Designing a nanobody against the regulator PhoP

The target is PhoP, a bacterial regulatory protein that controls transcription of alkaline phosphatase genes. The site is a largely helical surface where acidic and basic side chains flank a small nonpolar patch.

Target sequence: MSMNDWKILLVDDEEEFVSTLAERLSLRGIECRVAKDGEAGLAMIDQDQPDVVVLDMFMPGLKGNEVLRRIKERHPRVQVILLTGQGATKDAMEGMRLGAVDYMIKPLSIDELTAKIGEAVKAARK

Starting nanobody sequence: EVQLVESGGGVVQPGGSLRLSCVASRITFSRSYMAWYRQTPGNQRDWLATIYSSGRTDYADSVKGRFTVSRDNAKNTVYLQMNSLRPEDTALYYCRDVLDSYWGQGTLVTVSS

This is the structural model for those sequences.
Amino acid sequence: MSMNDWKILLVDDEEEFVSTLAERLSLRGIECRVAKDGEAGLAMIDQDQPDVVVLDMFMPGLKGNEVLRRIKERHPRVQVILLTGQGATKDAMEGMRLGAVDYMIKPLSIDELTAKIGEAVKAARK
Amino acid sequence: EVQLVESGGGVVQPGGSLRLSCVASRITFSRSYMAWYRQTPGNQRDWLATIYSSGRTDYADSVKGRFTVSRDNAKNTVYLQMNSLRPEDTALYYCRDVLDSYWGQGTLVTVSS
């Protein structure tokens, strides 16, 4: 029941992927809001600050590291977990320098993501 | 039902200016997050600018300094002032209610001699 109090936002433009991810997390008791691009993600964070943002690095429009920079500038307590693809380690490393709490390479282990979200929530609420 | 109606597009010479308008209906406009995009044939819509409910703004690097987004909550209207227009700015311009993902029909801007 404590996981229902977690405020999680998923930001990813791949609708089928993010919908499946949200369903898998819901089966584990983690309810998420979904933003389908960086602009929507930033607007949702401004409207209702989450504990954790799971942020895809590869989206059209506002780039993932630009979204991350704006999140940390405006909402420094929000923790960001980056999702990246194979061969994008350079962008993930830059994201870690910008203040992301962790990163994962797609395709994901849902159990690993769930554990990382739990750790990130604790960090956001300190 | 939410409707967004863009207007103000047209033909303009390089270096010219245009002001686009987007009138929103049936939304709580003062709480809305509004954005402008543009699209050329065969490409995805490119994000240009967002204006937050607070009035704060974000711009894409490609238009920063040339384009200005603003809002008039009394008229349920968001504007895009476009200065120093270039041929590569030729596109169909859309406004968007970002949180609910409603799109207008677009207004065409053509920059040519």

Residues are numbered sequentially along each chain, not by an antibody scheme. On the target, A40, A43 and M44 form the patch, with D37, E39, D46, Q47, L62, R70 and R74 around it. Mutations are always in the nanobody, and each variant is made from and compared with the current lead, initially the starting design. All structures and binding effects here are computed predictions, not experimental measurements.

The first variant is Y33D. In CDR1, Y33 rests against target A43, D46 and Q47 and hydrogen-bonds to D46. The mutation is predicted to be severely damaging, and no reliable binding arrangement emerges. Aspartate probably fails both by removing the ring and by bringing negative charge toward D46.

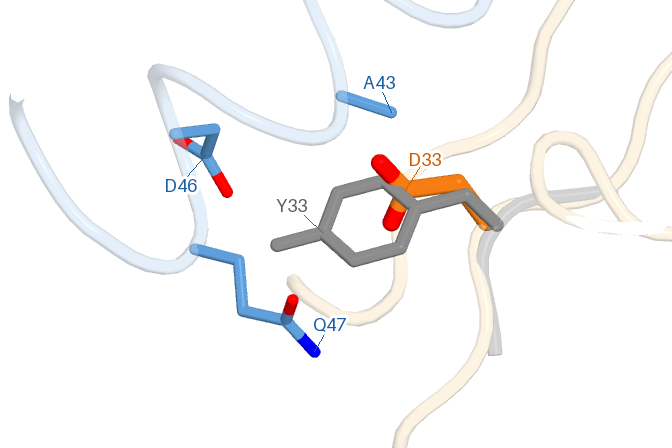
Y33D overlaid on the lead's pose near A43, D46 and Q47, with the old side chain gray, the new one orange and target residues blue. Throughout, dashed lines are the polar contacts of just the one model drawn; the text goes by what most predictions agree on, which may be fewer bonds.

D58L alters a CDR2 aspartate that forms a salt bridge with target R70. Computed binding goes down sharply, leaving the placement uncertain. Leucine cannot pair with arginine, which suggests that the charge matters.

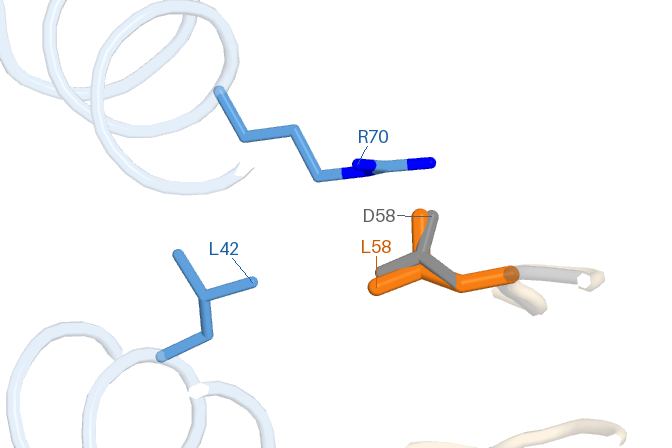
D58L overlaid on the lead's pose near target L42 and R70.

Next come S53R, R56K and L99I together. In CDR2, S53 has no steady contact and R56 lies near the like-charged target R74, while L99 in CDR3 sits against target A43 and M44. This variant is predicted to bind much more tightly and becomes the current lead. K56 forms a salt bridge with target D46, though it remains near R74. I99 keeps the leucine's contacts and reaches target Q47, and R53 only grazes D46 and Q47. Nanobody Y33 gains a hydrogen bond to the Q47 backbone, while V98 loses touch with target E39. Better charge pairing and packing could both contribute, but no single mutation can be credited.

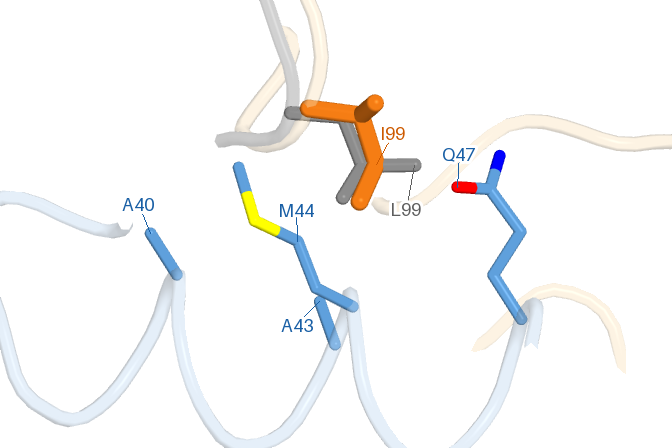
L99I beside target A40, A43, M44 and Q47.

Y52M, K56R and D58V all fall in CDR2. In the current lead, Y52 lies against target D46 and hydrogen-bonds to R74, K56 pairs with D46, and D58 bridges target R70 and R74. The combination is predicted to be highly damaging and finds no dependable pose. Losing the tyrosine hydroxyl and the acidic charge plausibly leaves the target arginines without partners.

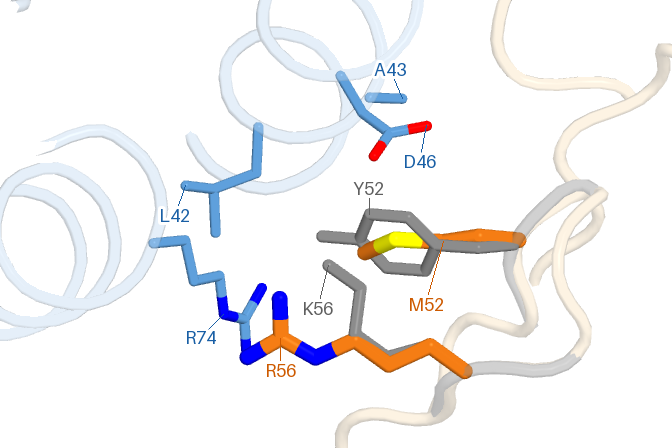
Y52M and K56R overlaid on the lead's pose near target L42, A43, D46 and R74.

R96K changes the CDR3 arginine that forms a salt bridge with target D37. The variant is predicted to bind far more weakly, with its position unresolved. Since lysine is also positive, arginine's reach and broad, hydrogen-bonding guanidinium group seem to matter.

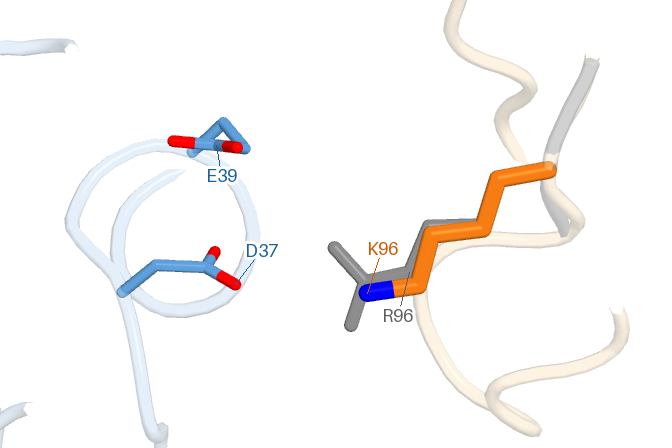
R96K overlaid on the lead's pose near target D37 and E39.

R96H replaces the same partner of D37 with a ring. Computed binding falls steeply, and no clear complex forms. Histidine is shorter and mostly neutral, so it probably cannot sustain the salt bridge.

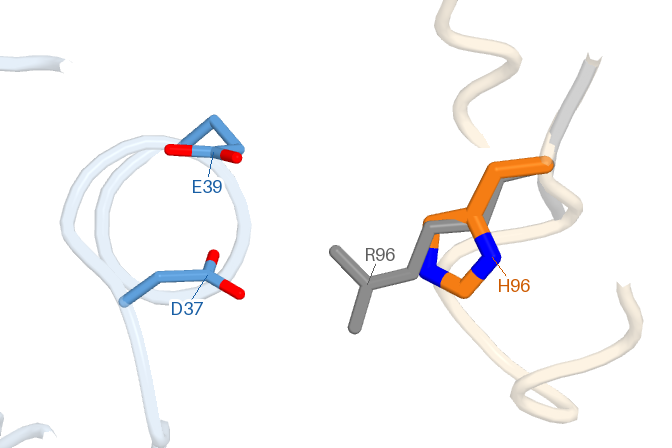
R96H overlaid on the lead's pose near target D37 and E39.

Another variant combines R53H, R96Y and I99N. R53 brushes target D46 and Q47, R96 pairs with D37, and I99 covers A43, M44 and Q47. Much weaker binding is predicted, without a trustworthy pose. Given the preceding variants, losing R96 could be enough, although a polar asparagine may also suit the nonpolar patch poorly.

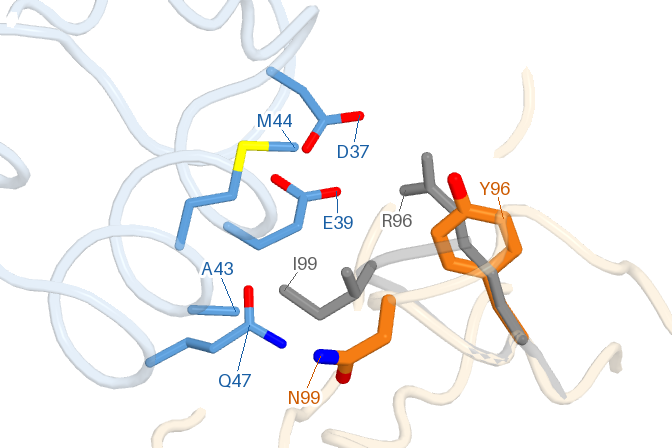
I99N and R96Y overlaid on the lead's pose near target D37, E39, A43, M44 and Q47.

Y33N puts a small amide in place of the tyrosine that contacts target A43 and hydrogen-bonds to D46 and the Q47 backbone. Computed binding goes down markedly. The nanobody adopts a different pose, with N33 hydrogen-bonding to target T20 and the E16 backbone. Asparagine is uncharged, so the loss of the ring and its hydroxyl is a likely explanation shared with Y33D.

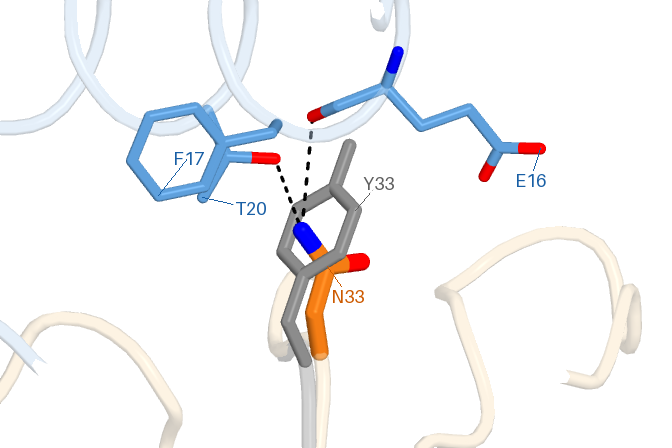
Y33N near target E16, F17 and T20, with the earlier nanobody overlaid on the new pose.

S54D changes a CDR2 serine that has no lasting contact with the target. It is predicted to be advantageous, and this variant becomes the current lead. D54 makes no steady contact either, but nanobody K56 is no longer close to target R74. The added negative charge may ease repulsion around this basic loop, though direct contacts do not explain the gain.

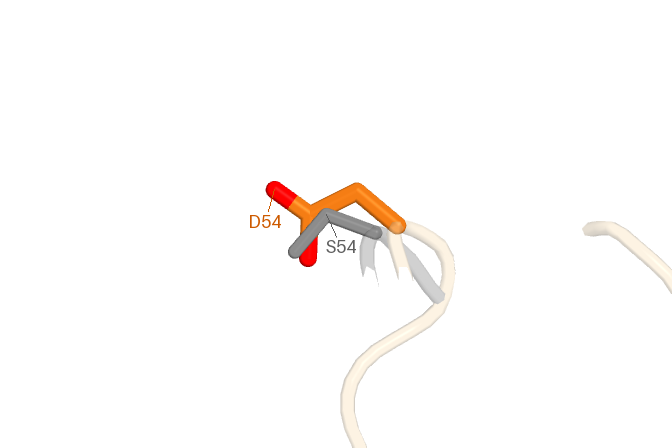
S54D, with no target residue close enough to be drawn.

I99S shortens the side chain lying across target A43, M44 and Q47. The variant is predicted to bind much more weakly and has no well-defined placement. A small polar serine presumably leaves the patch uncovered.

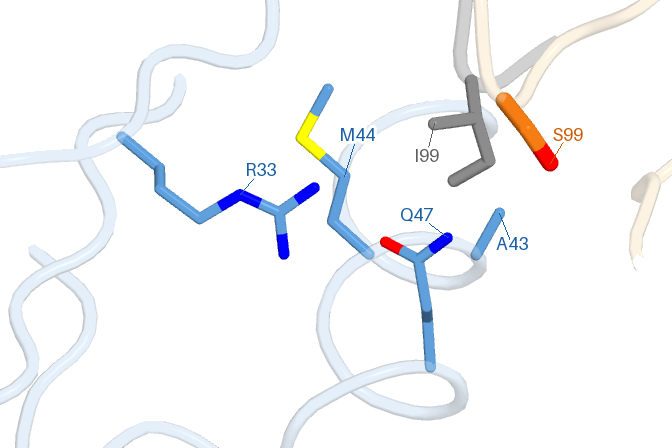
I99S overlaid on the lead's pose near target R33, A43, M44 and Q47.

R53S, D54N and D58Y are made together. R53 has only glancing contact with target D46 and Q47, D54 has no steady partner, and D58 pairs with R70 and R74. Computed binding drops heavily, and the model cannot settle on a complex. Loss of the D58 charge is a likely cause, in line with D58L, but the other mutations may contribute.

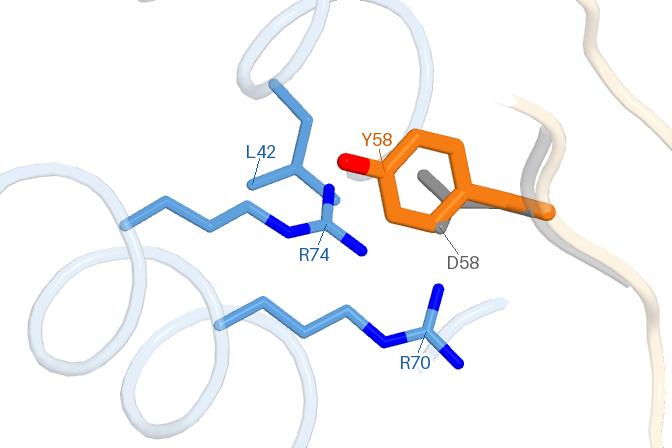
D58Y overlaid on the lead's pose near target L42, R70 and R74.

The next variant carries Y33W, T50S and I99L. Y33 contacts target A43, D46 and Q47, T50 in CDR2 just reaches E39, and I99 meets A43, M44 and Q47. The set is predicted to be very damaging, with no convincing pose. Leucine served at position 99 in the starting design, so suspicion falls more on tryptophan, which is bulkier than tyrosine and lacks its hydroxyl. The effects are not separated, however.

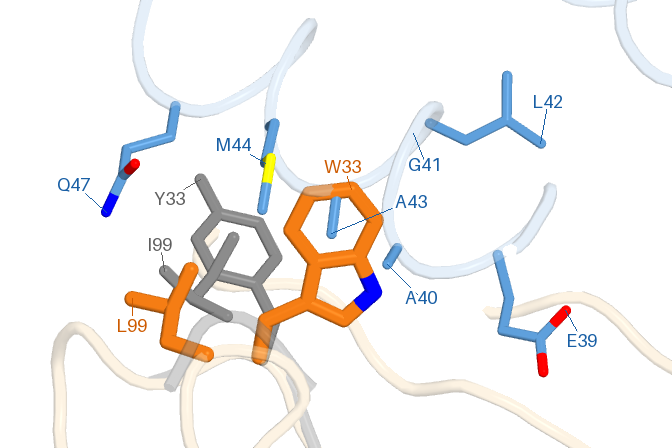
I99L and Y33W overlaid on the lead's pose near target E39, A40, A43, M44 and Q47.

R96N replaces an arginine that, in the current lead, bridges both D37 and E39 of the target. Predicted binding is far weaker, and the arrangement becomes uncertain. A short neutral amide seems unable to supply the reach and charge that this acidic pair favors.

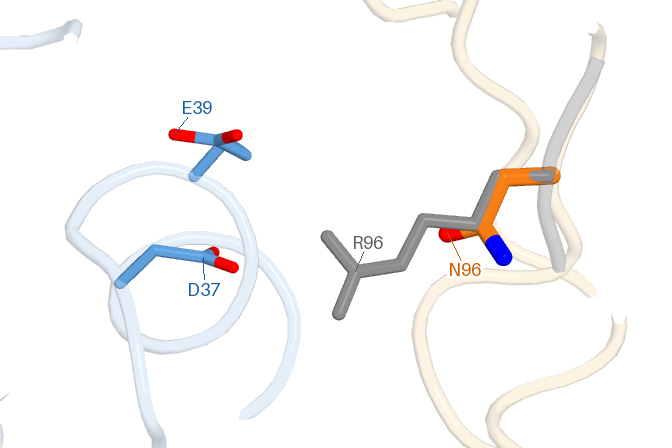
R96N overlaid on the lead's pose near target D37 and E39.

D58E lengthens the acidic partner of target R70 and R74 by a methylene group. Computed binding goes down, though less than with D58L. E58 keeps the salt bridges and lies against R74, nanobody W47 gains contact with R70, and the nanobody T57 backbone hydrogen-bonds to R74. However, Y52 loses its hydrogen bond to R74, and K56 is again near that arginine. The longer side chain appears to disturb the surrounding network, so added contacts need not mean a better design.

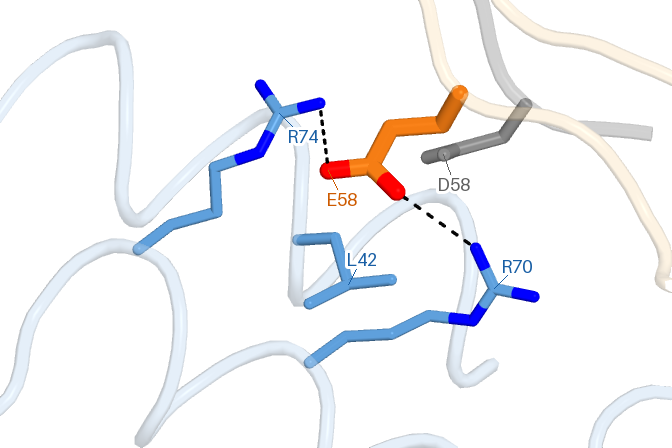
D58E beside target L42, R70 and R74.

F29S, K56N and D58N form another combination. F29 in CDR1 has no stable target contact, whereas K56 pairs with target D46 and D58 with R70 and R74. The variant is predicted to bind far more weakly and cannot be placed reliably. The amides give up these salt bridges, a plausible cause, although F29S might also alter its loop's shape.

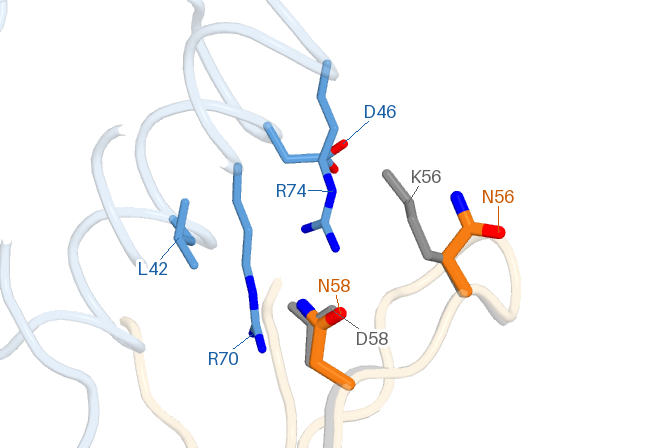
D58N and K56N overlaid on the lead's pose near target L42, D46, R70 and R74.

Y33F, Y52K and V98L change a residue in each CDR. Y33 hydrogen-bonds to target D46 and the Q47 backbone, Y52 contacts D46 and hydrogen-bonds to R74, and V98 rests on A40. Computed binding declines sharply, with no credible pose. Phenylalanine lacks the hydroxyl, lysine brings positive charge toward R74, and leucine may crowd A40. Any of these could be responsible.

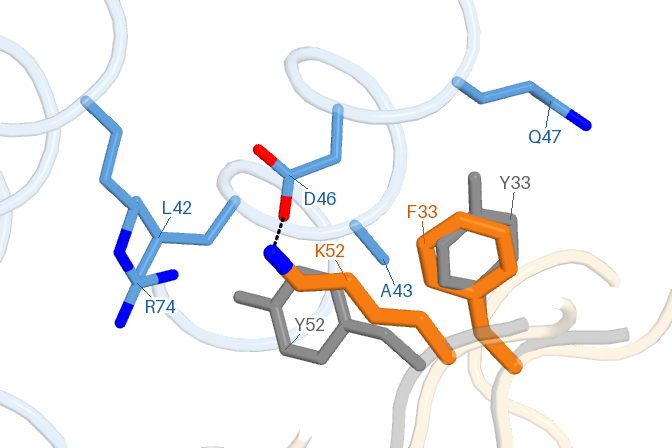
Y33F and Y52K near target L42, A43, D46, Q47 and R74.

The best design overall carries S53R, S54D, R56K and L99I. It is predicted to bind much more tightly than the starting nanobody, with a confidently modelled interface.

Final nanobody sequence: EVQLVESGGGVVQPGGSLRLSCVASRITFSRSYMAWYRQTPGNQRDWLATIYRDGKTDYADSVKGRFTVSRDNAKNTVYLQMNSLRPEDTALYYCRDVIDSYWGQGTLVTVSS

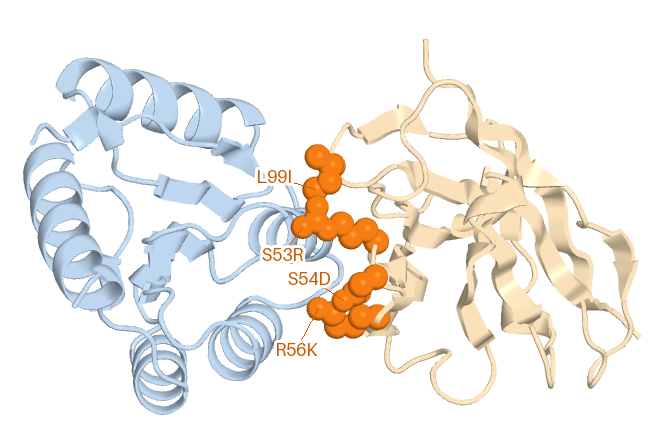
The final complex, with the target pale blue, the nanobody pale orange and side chains that differ from the start as orange spheres.

Against this target, the predictions favor nonpolar contact at the center and closely fitted charges around it. Nanobody position 33 prefers tyrosine, whose ring and hydroxyl suit target A43, D46 and Q47. Position 99 favors a hydrophobic side chain such as isoleucine over A43 and M44. Position 96 calls for arginine opposite D37 and E39, and position 58 for aspartate opposite R70 and R74. Aspartate at 54 helps without a steady contact.

The model also uses K56 to pair with target D46, Y52 to contact D46 and R74, and V98 to cover A40, though none was varied alone. Framework residues Y37 and W47, never mutated, meet target E39, and W47 also meets L62. The predictions argue against small polar residues at 33 or 99, against removing the charge at 58 or 96, and against assuming that the same charge is enough, since both R96K and D58E lower computed binding.